The target was UPF0235 protein LBMAG48_24980 from Planctomycetota, or possibly one domain of it. Its site was a surface of β-strands and adjoining loops, faced by two helices of a 63-residue minibinder.

Target sequence: MAHKKSPPQTEPQRKSEKPSAFAWLAAQTPTQIDIRLKVVPGSRKTEIAGTYGDRLKIKVSAPPEDGKANAAVCDLLARTLGVSPRDVAIVAGATSPEKIVRIVGNCDLGKLA

Starting binder: NEEEEEGLSPEERRERLRRLIREERELHGKYFREARRKGDKEQERILLRFFLKVLRILIKRNQ

In silico complex, binder last:
């Protein structure tokens, strides 16, 4: 009888797998991006320090206590990506140097490279 | 953005919306269960707020 149409997913066939991934990309949906971080608090300056394994290394001058490093990380990422700080939050590893940050909305991840 | 989804029937738009919400719920659940396991109430609150924000965006984009 009538067959059920199941449109193929937009799963990219990786013929060229290197450009599909920043090593630090943990998840991506149409509305949000999750990034694996390695955070180094108490640094001389606040900056994105490049890829470190499967994490984006971020140095912040803020101390680690009381969420101060987390706030500095989110503020740096928001400024770098041109998104509101309200759209950036730590979603895992809040008390760990190895964190996951979520960014809501679309943004150019190349700005983090 | 009504032109962004040109070519989808109303039923197809609803199915896409359901799928997207399911995916976000699964991802949220992963982080939420970990925060709950640790008893981190502040983190639970942050995660819920962000999940609701994502849902509002998805619904608005798919109206």
């Amino acid at each position: 009888m009538a067959h059920k149409k199941s449109p193929p997913q937009t799963e990219p066939q990786r013929k060229s797998e290197k450009p599909s991934a920043f090593a630090w990309l943990a998840a991506q949906t149409p509305t949000q991006i999750d990034i694996r971080l390695k955070v180094v608090p108490g640094s001389r300056k606040t900056e994105i320090a490049g890829t470190y394994g499967d994490r984006l290394k971020i140095k912040v001058s803020a101390p680690p206590e009381d969420g101060k490093a987390n706030a500095a990380v989110c503020d740096l990422l928001a400024r770098t990506l041109g998104v509101s700080p309200r759209d950036v939050a730590i979603v895992a590893g809040a008390t760990s140097p190895e964190k996951i940050v979520r960014i809501v909305g679309n943004c150019d991840l190349g700005k983090l490279a | 953005n009504e032109e962004e989804e040109e070519g989808l029937s109303p039923e197809e738009r609803r199915e896409r919306l359901r799928r997207l919400i399911r995916e976000e719920r699964e991802l949220h659940g992963k982080y939420f269960r970990e925060a709950r396991r640790k008893g981190d109430k502040e983190q639970e609150r942050i995660l819920l707020r962000f999940f609701l924000k994502v849902l509002r965006i998805l619904i608005k984009r798919n109206q």

All structures and outcomes here came from computer prediction, and none was measured in a laboratory.

On the target, Val88, Ala89, Val91, Ala92 and Val104 offered nonpolar surface beside the charged Asp34, Arg86, Asp87 and Arg102, while Thr29, Pro30 and Thr31 formed a more polar flank. The binder's first helix presented Glu24, Leu27 and Tyr31, and its second presented Leu47, Phe50, Lys53, Val54 and Leu58. Each step mutated the current lead, initially the starting binder, and was compared with it.

The first step, Glu24Trp, made predicted binding much weaker. Glu24 had hydrogen-bonded to the target's Thr29 and Thr31, and the variant had no reliable pose. A bulky indole probably could not replace a carboxylate that accepted bonds from threonine hydroxyls.

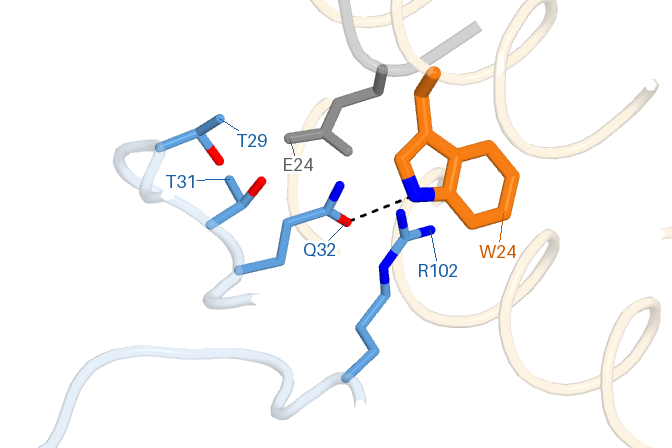
Glu24Trp near the target's Thr29 and Thr31, with the old side chain gray, the new one orange and target residues blue. Here and below, any dashes link polar atoms that lie close in one sampled model; the text counts only contacts that most of the models share.

Glu24Ala, Leu27Ile, Phe50Glu and Lys53Arg together underperformed badly in silico. No dependable pose emerged, and no single mutation could be blamed. Plausible costs included removing Glu24's hydrogen bonds and placing a negative charge where Phe50 had covered the target's Val88, Ala89 and Val104, beside Asp87.

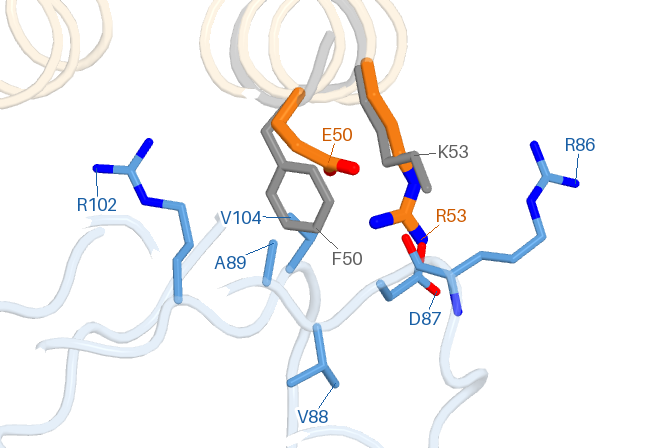
Phe50Glu and Lys53Arg, overlaid on the lead's pose, near the target's Arg86, Asp87 and Val104.

With Phe50Met, predicted binding was essentially unchanged. Methionine kept the ring's contacts with the target's Val88, Ala89, Arg102 and Val104 but left Arg86 and Asp87, while the binder's Val54 reached the target's Gln32. An aromatic ring seemed dispensable here, though Phe50 stayed for the moment.

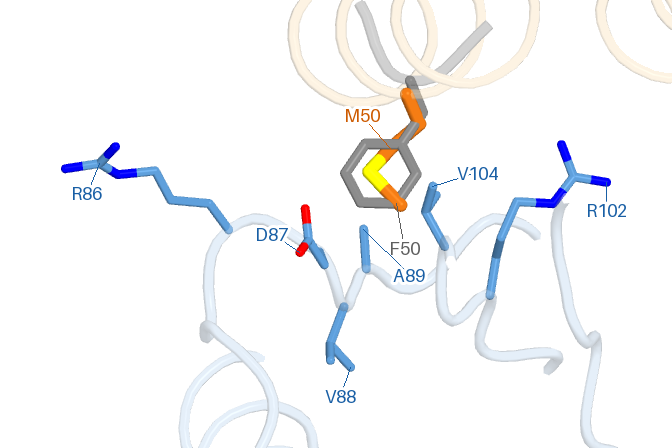
Phe50Met beside the target's Val88, Ala89, Arg102 and Val104.

Leu27Trp performed about as well as the current lead in silico and was not kept. Leucine had rested against the target's Arg102, whereas tryptophan hydrogen-bonded to Asp34. The binder's Glu24 and His28 gained polar contacts with Arg102, but Glu24 left the target's Thr29 and Leu20 left its Pro30, so gains and losses may have cancelled.

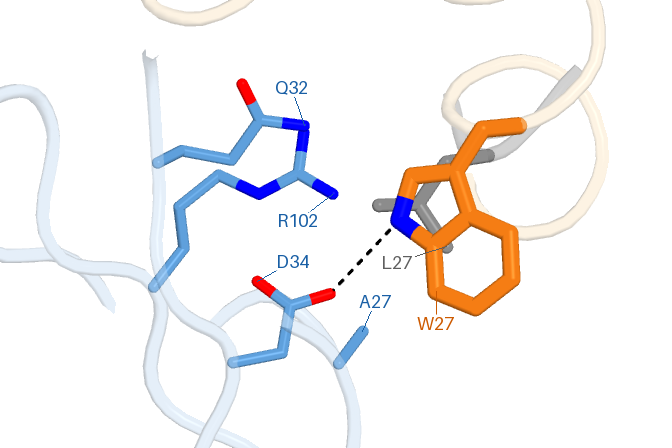
Leu27Trp near the target's Asp34 and Arg102.

Predicted binding improved with Tyr31Phe, which became the current lead. Removing the hydroxyl cost a hydrogen bond to the target's Asp34, yet the ring stayed on Val91, Ala92 and Arg102 and also touched Ile100. The bond may not have repaid the cost of stripping water from the hydroxyl.

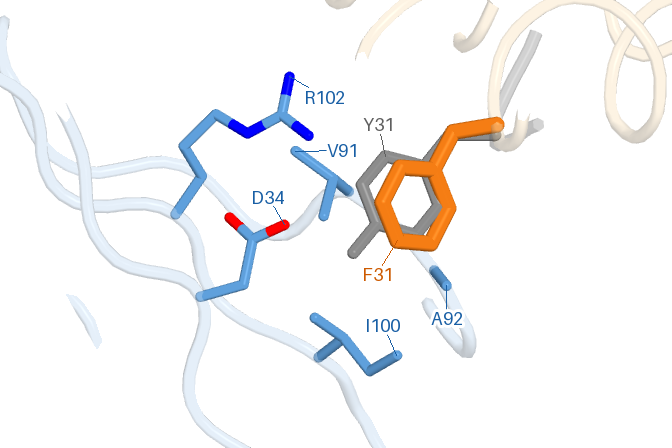
Tyr31Phe among the target's Asp34, Val91, Ala92, Ile100 and Arg102.

Leu27Ala was expected to hurt binding. In the current lead, leucine lay against the target's Ala27, Gln32 and Arg102, whereas the small methyl group only grazed Arg102. Lost packing was the likely cost in this background, and leucine was retained.

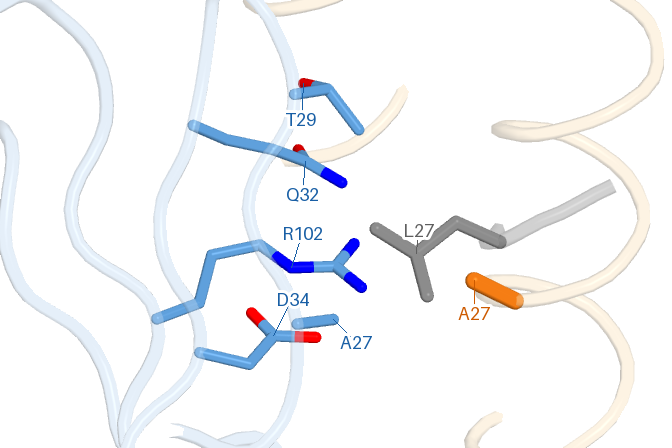
Leu27Ala near the target's Ala27, Gln32 and Arg102.

Phe50Leu gave much stronger predicted binding and was carried forward. Leucine kept contact with the target's Asp87, Arg102 and Val104 but gave up Val88 and Ala89. Meanwhile, the backbone of the binder's Leu27 gained a hydrogen bond to Arg102, and the binder's Arg49 settled against Arg86 and bonded to its backbone. A compact, branched side chain may have let both helices seat better than a ring or the longer methionine had.

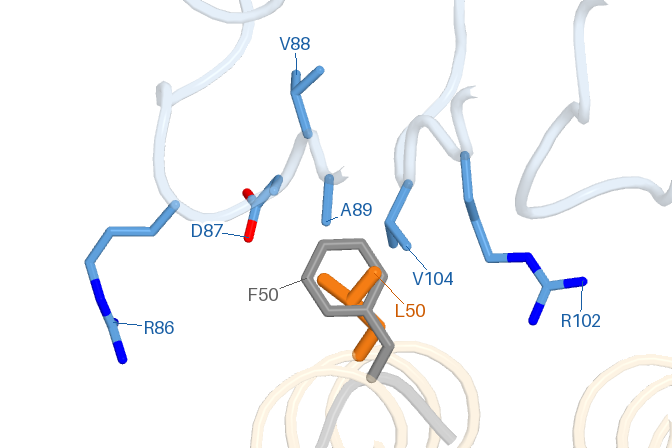
Phe50Leu beside the target's Asp87, Arg102 and Val104.

Next, Leu8Glu, Arg25Glu, Leu27Ala and Val54Ser jointly outperformed the current lead in silico, and all four were adopted. Binder positions 8, in a loop, and 25, in the first helix, made no lasting target contact before or after. Alanine at 27 lost packing on the target's Gln32 but kept the backbone bond to Arg102, and Ser54 only brushed the target's Thr31, Gln32 and Val104, where valine had packed. The binder's Glu24 shifted from Thr29 and Gln32 toward Thr31, bonding to its backbone, while Leu20 left the target's Pro30.

These contacts did not clearly explain the gain, and no one mutation could claim it. Leu27Ala had been unfavorable alone, so either its new context suited it or the other mutations outweighed its cost.

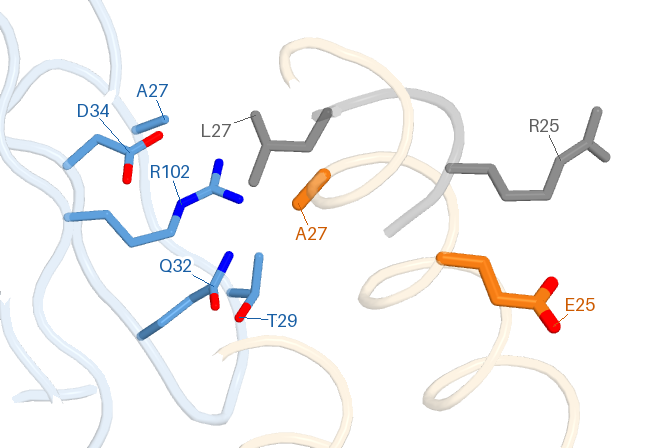
Leu27Ala and Arg25Glu near the target's Gln32 and Arg102.

Leu58Val left predicted binding about the same and was set aside. The shorter side chain withdrew almost entirely from the target's Thr31, while the binder's Glu24 regained packing on Thr29. Close contact from position 58 apparently mattered little.

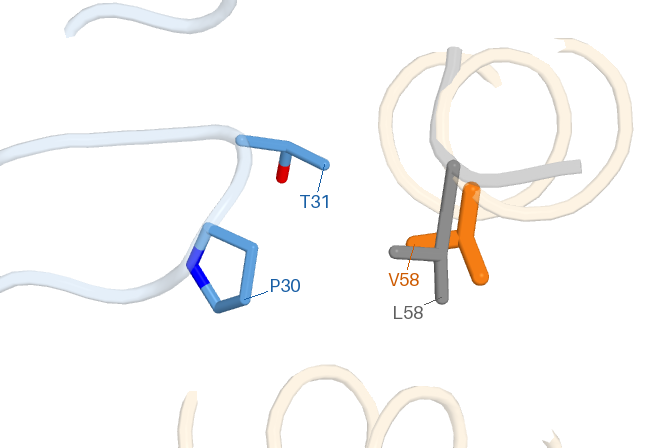
Leu58Val near the target's Pro30 and Thr31.

Lys60Ala likewise made no real difference in silico and was not adopted. Neither side chain at this second-helix position consistently reached the target, although the binder's Glu24 again picked up contact with Thr29.

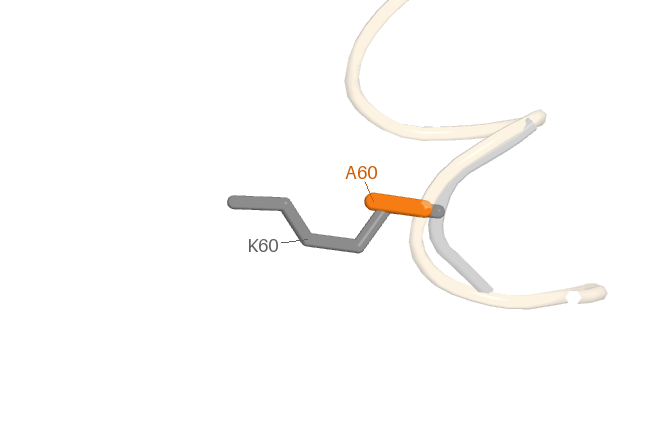
Lys60Ala, with no target residue close enough to be drawn.

Phe31Lys reduced predicted binding. The ring had covered the target's Val91, Ala92 and Arg102, but lysine retained only Val91. A flexible, positive side chain was probably a poor match for nonpolar surface beside an arginine.

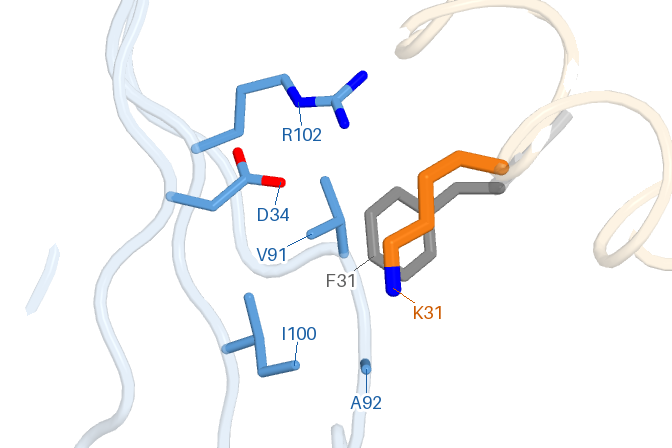
Phe31Lys near the target's Val91, Ala92 and Arg102.

The combination of Leu47Met, Leu50Thr, Ile57Val and Leu58Gly was expected to hurt binding severely, and it yielded no trustworthy pose. All four sat in the second helix, where Leu47 had touched the target's Val91, Leu50 its Asp87, Arg102 and Val104, and Ile57 and Leu58 its Thr31. Thinner packing and the poor helix preference of glycine and threonine were possible causes, but could not be separated.

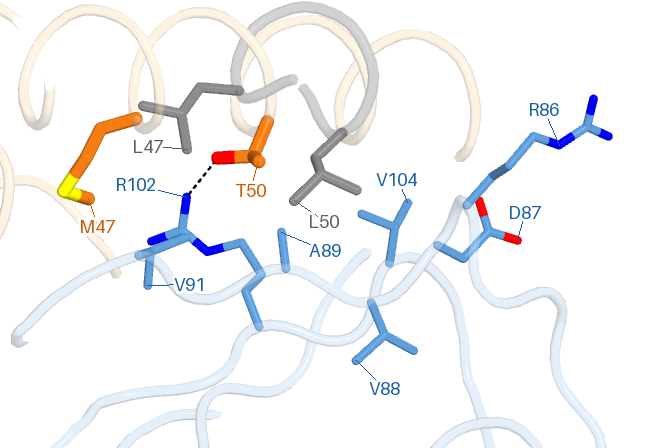
Leu50Thr and Leu47Met near the target's Asp87, Val91, Arg102 and Val104.

Predicted binding was far weaker with Leu50Tyr. Tyrosine hydrogen-bonded to the backbone of the target's Arg86 and Val88 and spread across the neighboring residues, but lost Arg102. The binder's Arg49 lost its bond to Arg86, and Lys53 bonded there instead while losing its packing on Asp87. As with phenylalanine, a ring seemed to disturb the arrangement that leucine allowed, despite touching more of the target.

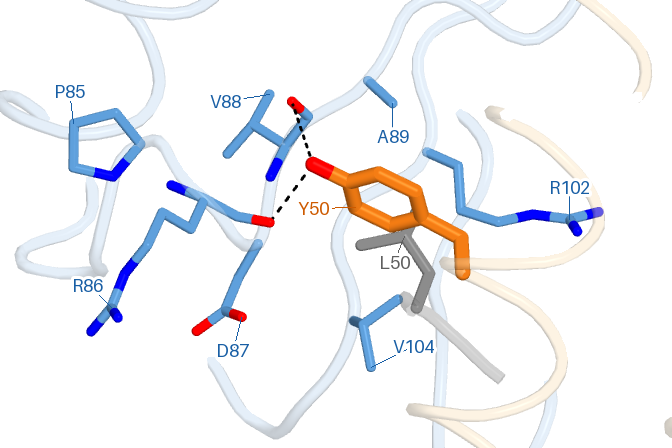
Leu50Tyr beside the target's Arg86, Asp87, Val88 and Arg102.

Phe31Ile sharply reduced predicted binding. Isoleucine still met the target's Val91 and Arg102 but missed Ala92, and the binder's Glu24 lost its bond to the backbone of the target's Thr31. Being nonpolar was evidently not enough, and the ring's flat shape and reach probably mattered. The contacts left it unclear why the drop was larger than with lysine.

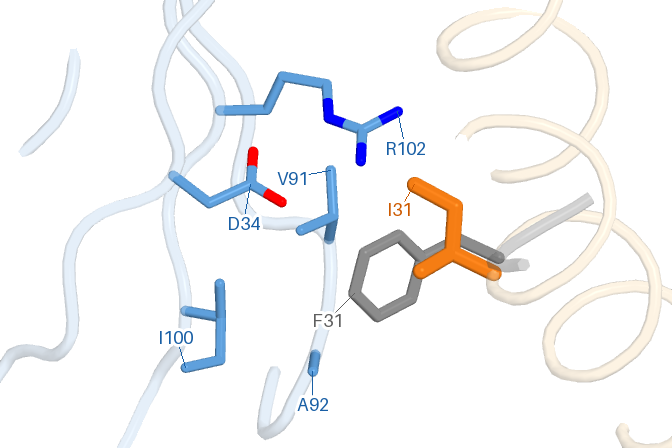
Phe31Ile near the target's Val91, Ala92 and Arg102.

His28Trp, Gln43Phe, Leu50His and Leu58Trp together fell far below the current lead in silico, with no credible pose. His28 had only skimmed the target's Arg102, and Leu58 had rested on its Thr31. Phenylalanine could not reproduce Gln43's hydrogen bond to the backbone of the target's Ile90, and histidine put a polar ring at position 50, but any of the four might have contributed.

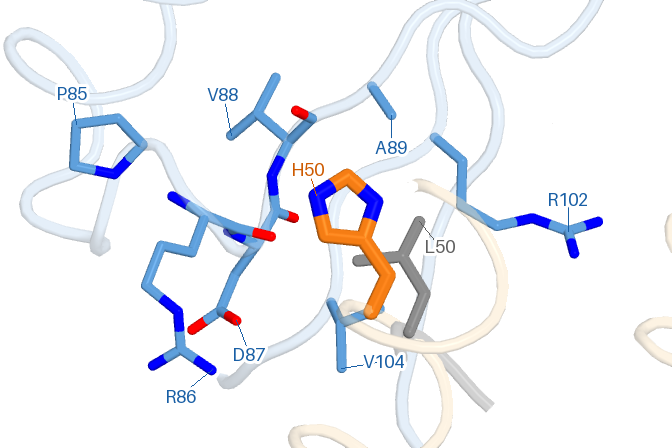
Leu50His, overlaid on the lead's pose, near the target's Asp87, Arg102 and Val104.

Leu58Phe weakened predicted binding. Despite its size, the ring made only glancing contact with the target's Thr31. Valine had loosened that contact without penalty, so an awkward fit of the ring was a likelier cause than lost packing.

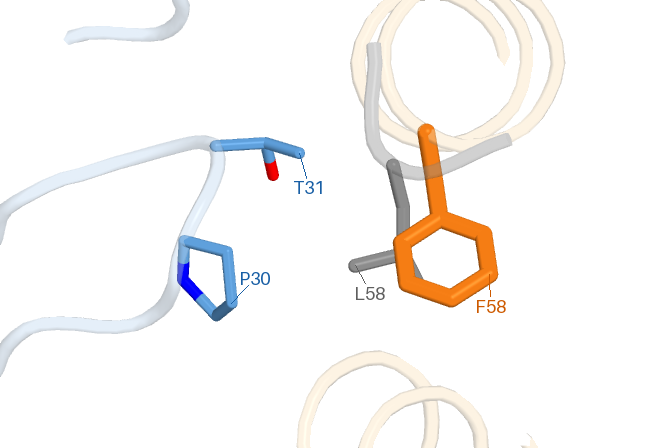
Leu58Phe near the target's Pro30 and Thr31.

The best design overall therefore carried Leu8Glu, Arg25Glu, Leu27Ala, Tyr31Phe, Phe50Leu and Val54Ser. It far outperformed the starting binder in silico, with a confidently modelled interface.

Final binder: NEEEEEGESPEERRERLRRLIREEEEAHGKFFREARRKGDKEQERILLRLFLKSLRILIKRNQ

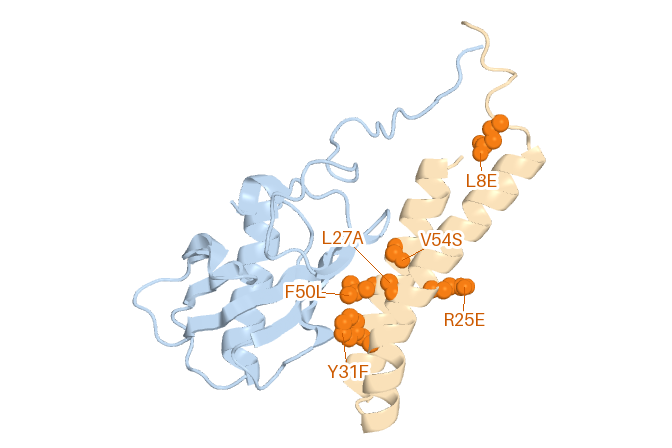
The final complex, with the target pale blue, the binder pale orange and side chains that differ from the start as orange spheres.

For this target, the predictions favored two well-fitted nonpolar anchors on the binder: phenylalanine at 31, over the target's Val91, Ala92 and Arg102, and leucine at 50, against its Asp87, Arg102 and Val104. They also favored keeping Glu24 as a hydrogen-bond partner for the target's Thr29 and Thr31. Supporting contacts, none tested alone, joined the binder's Gln43, Arg49 and Arg61 to the target's backbone, Leu47 to its Val91, Lys53 to its Asp87 by a salt bridge, and Ile57 to its Thr31.

Binder position 27 bonded to the target's Arg102 through its backbone, and its side-chain preference may have depended on context. Position 58 accepted leucine or valine, and position 60 tolerated alanine. The predictions disfavored tryptophan at 24, aromatic rings at 50 and 58, and lysine or isoleucine at 31, and they did not reward an added hydrogen bond from tyrosine at either anchor.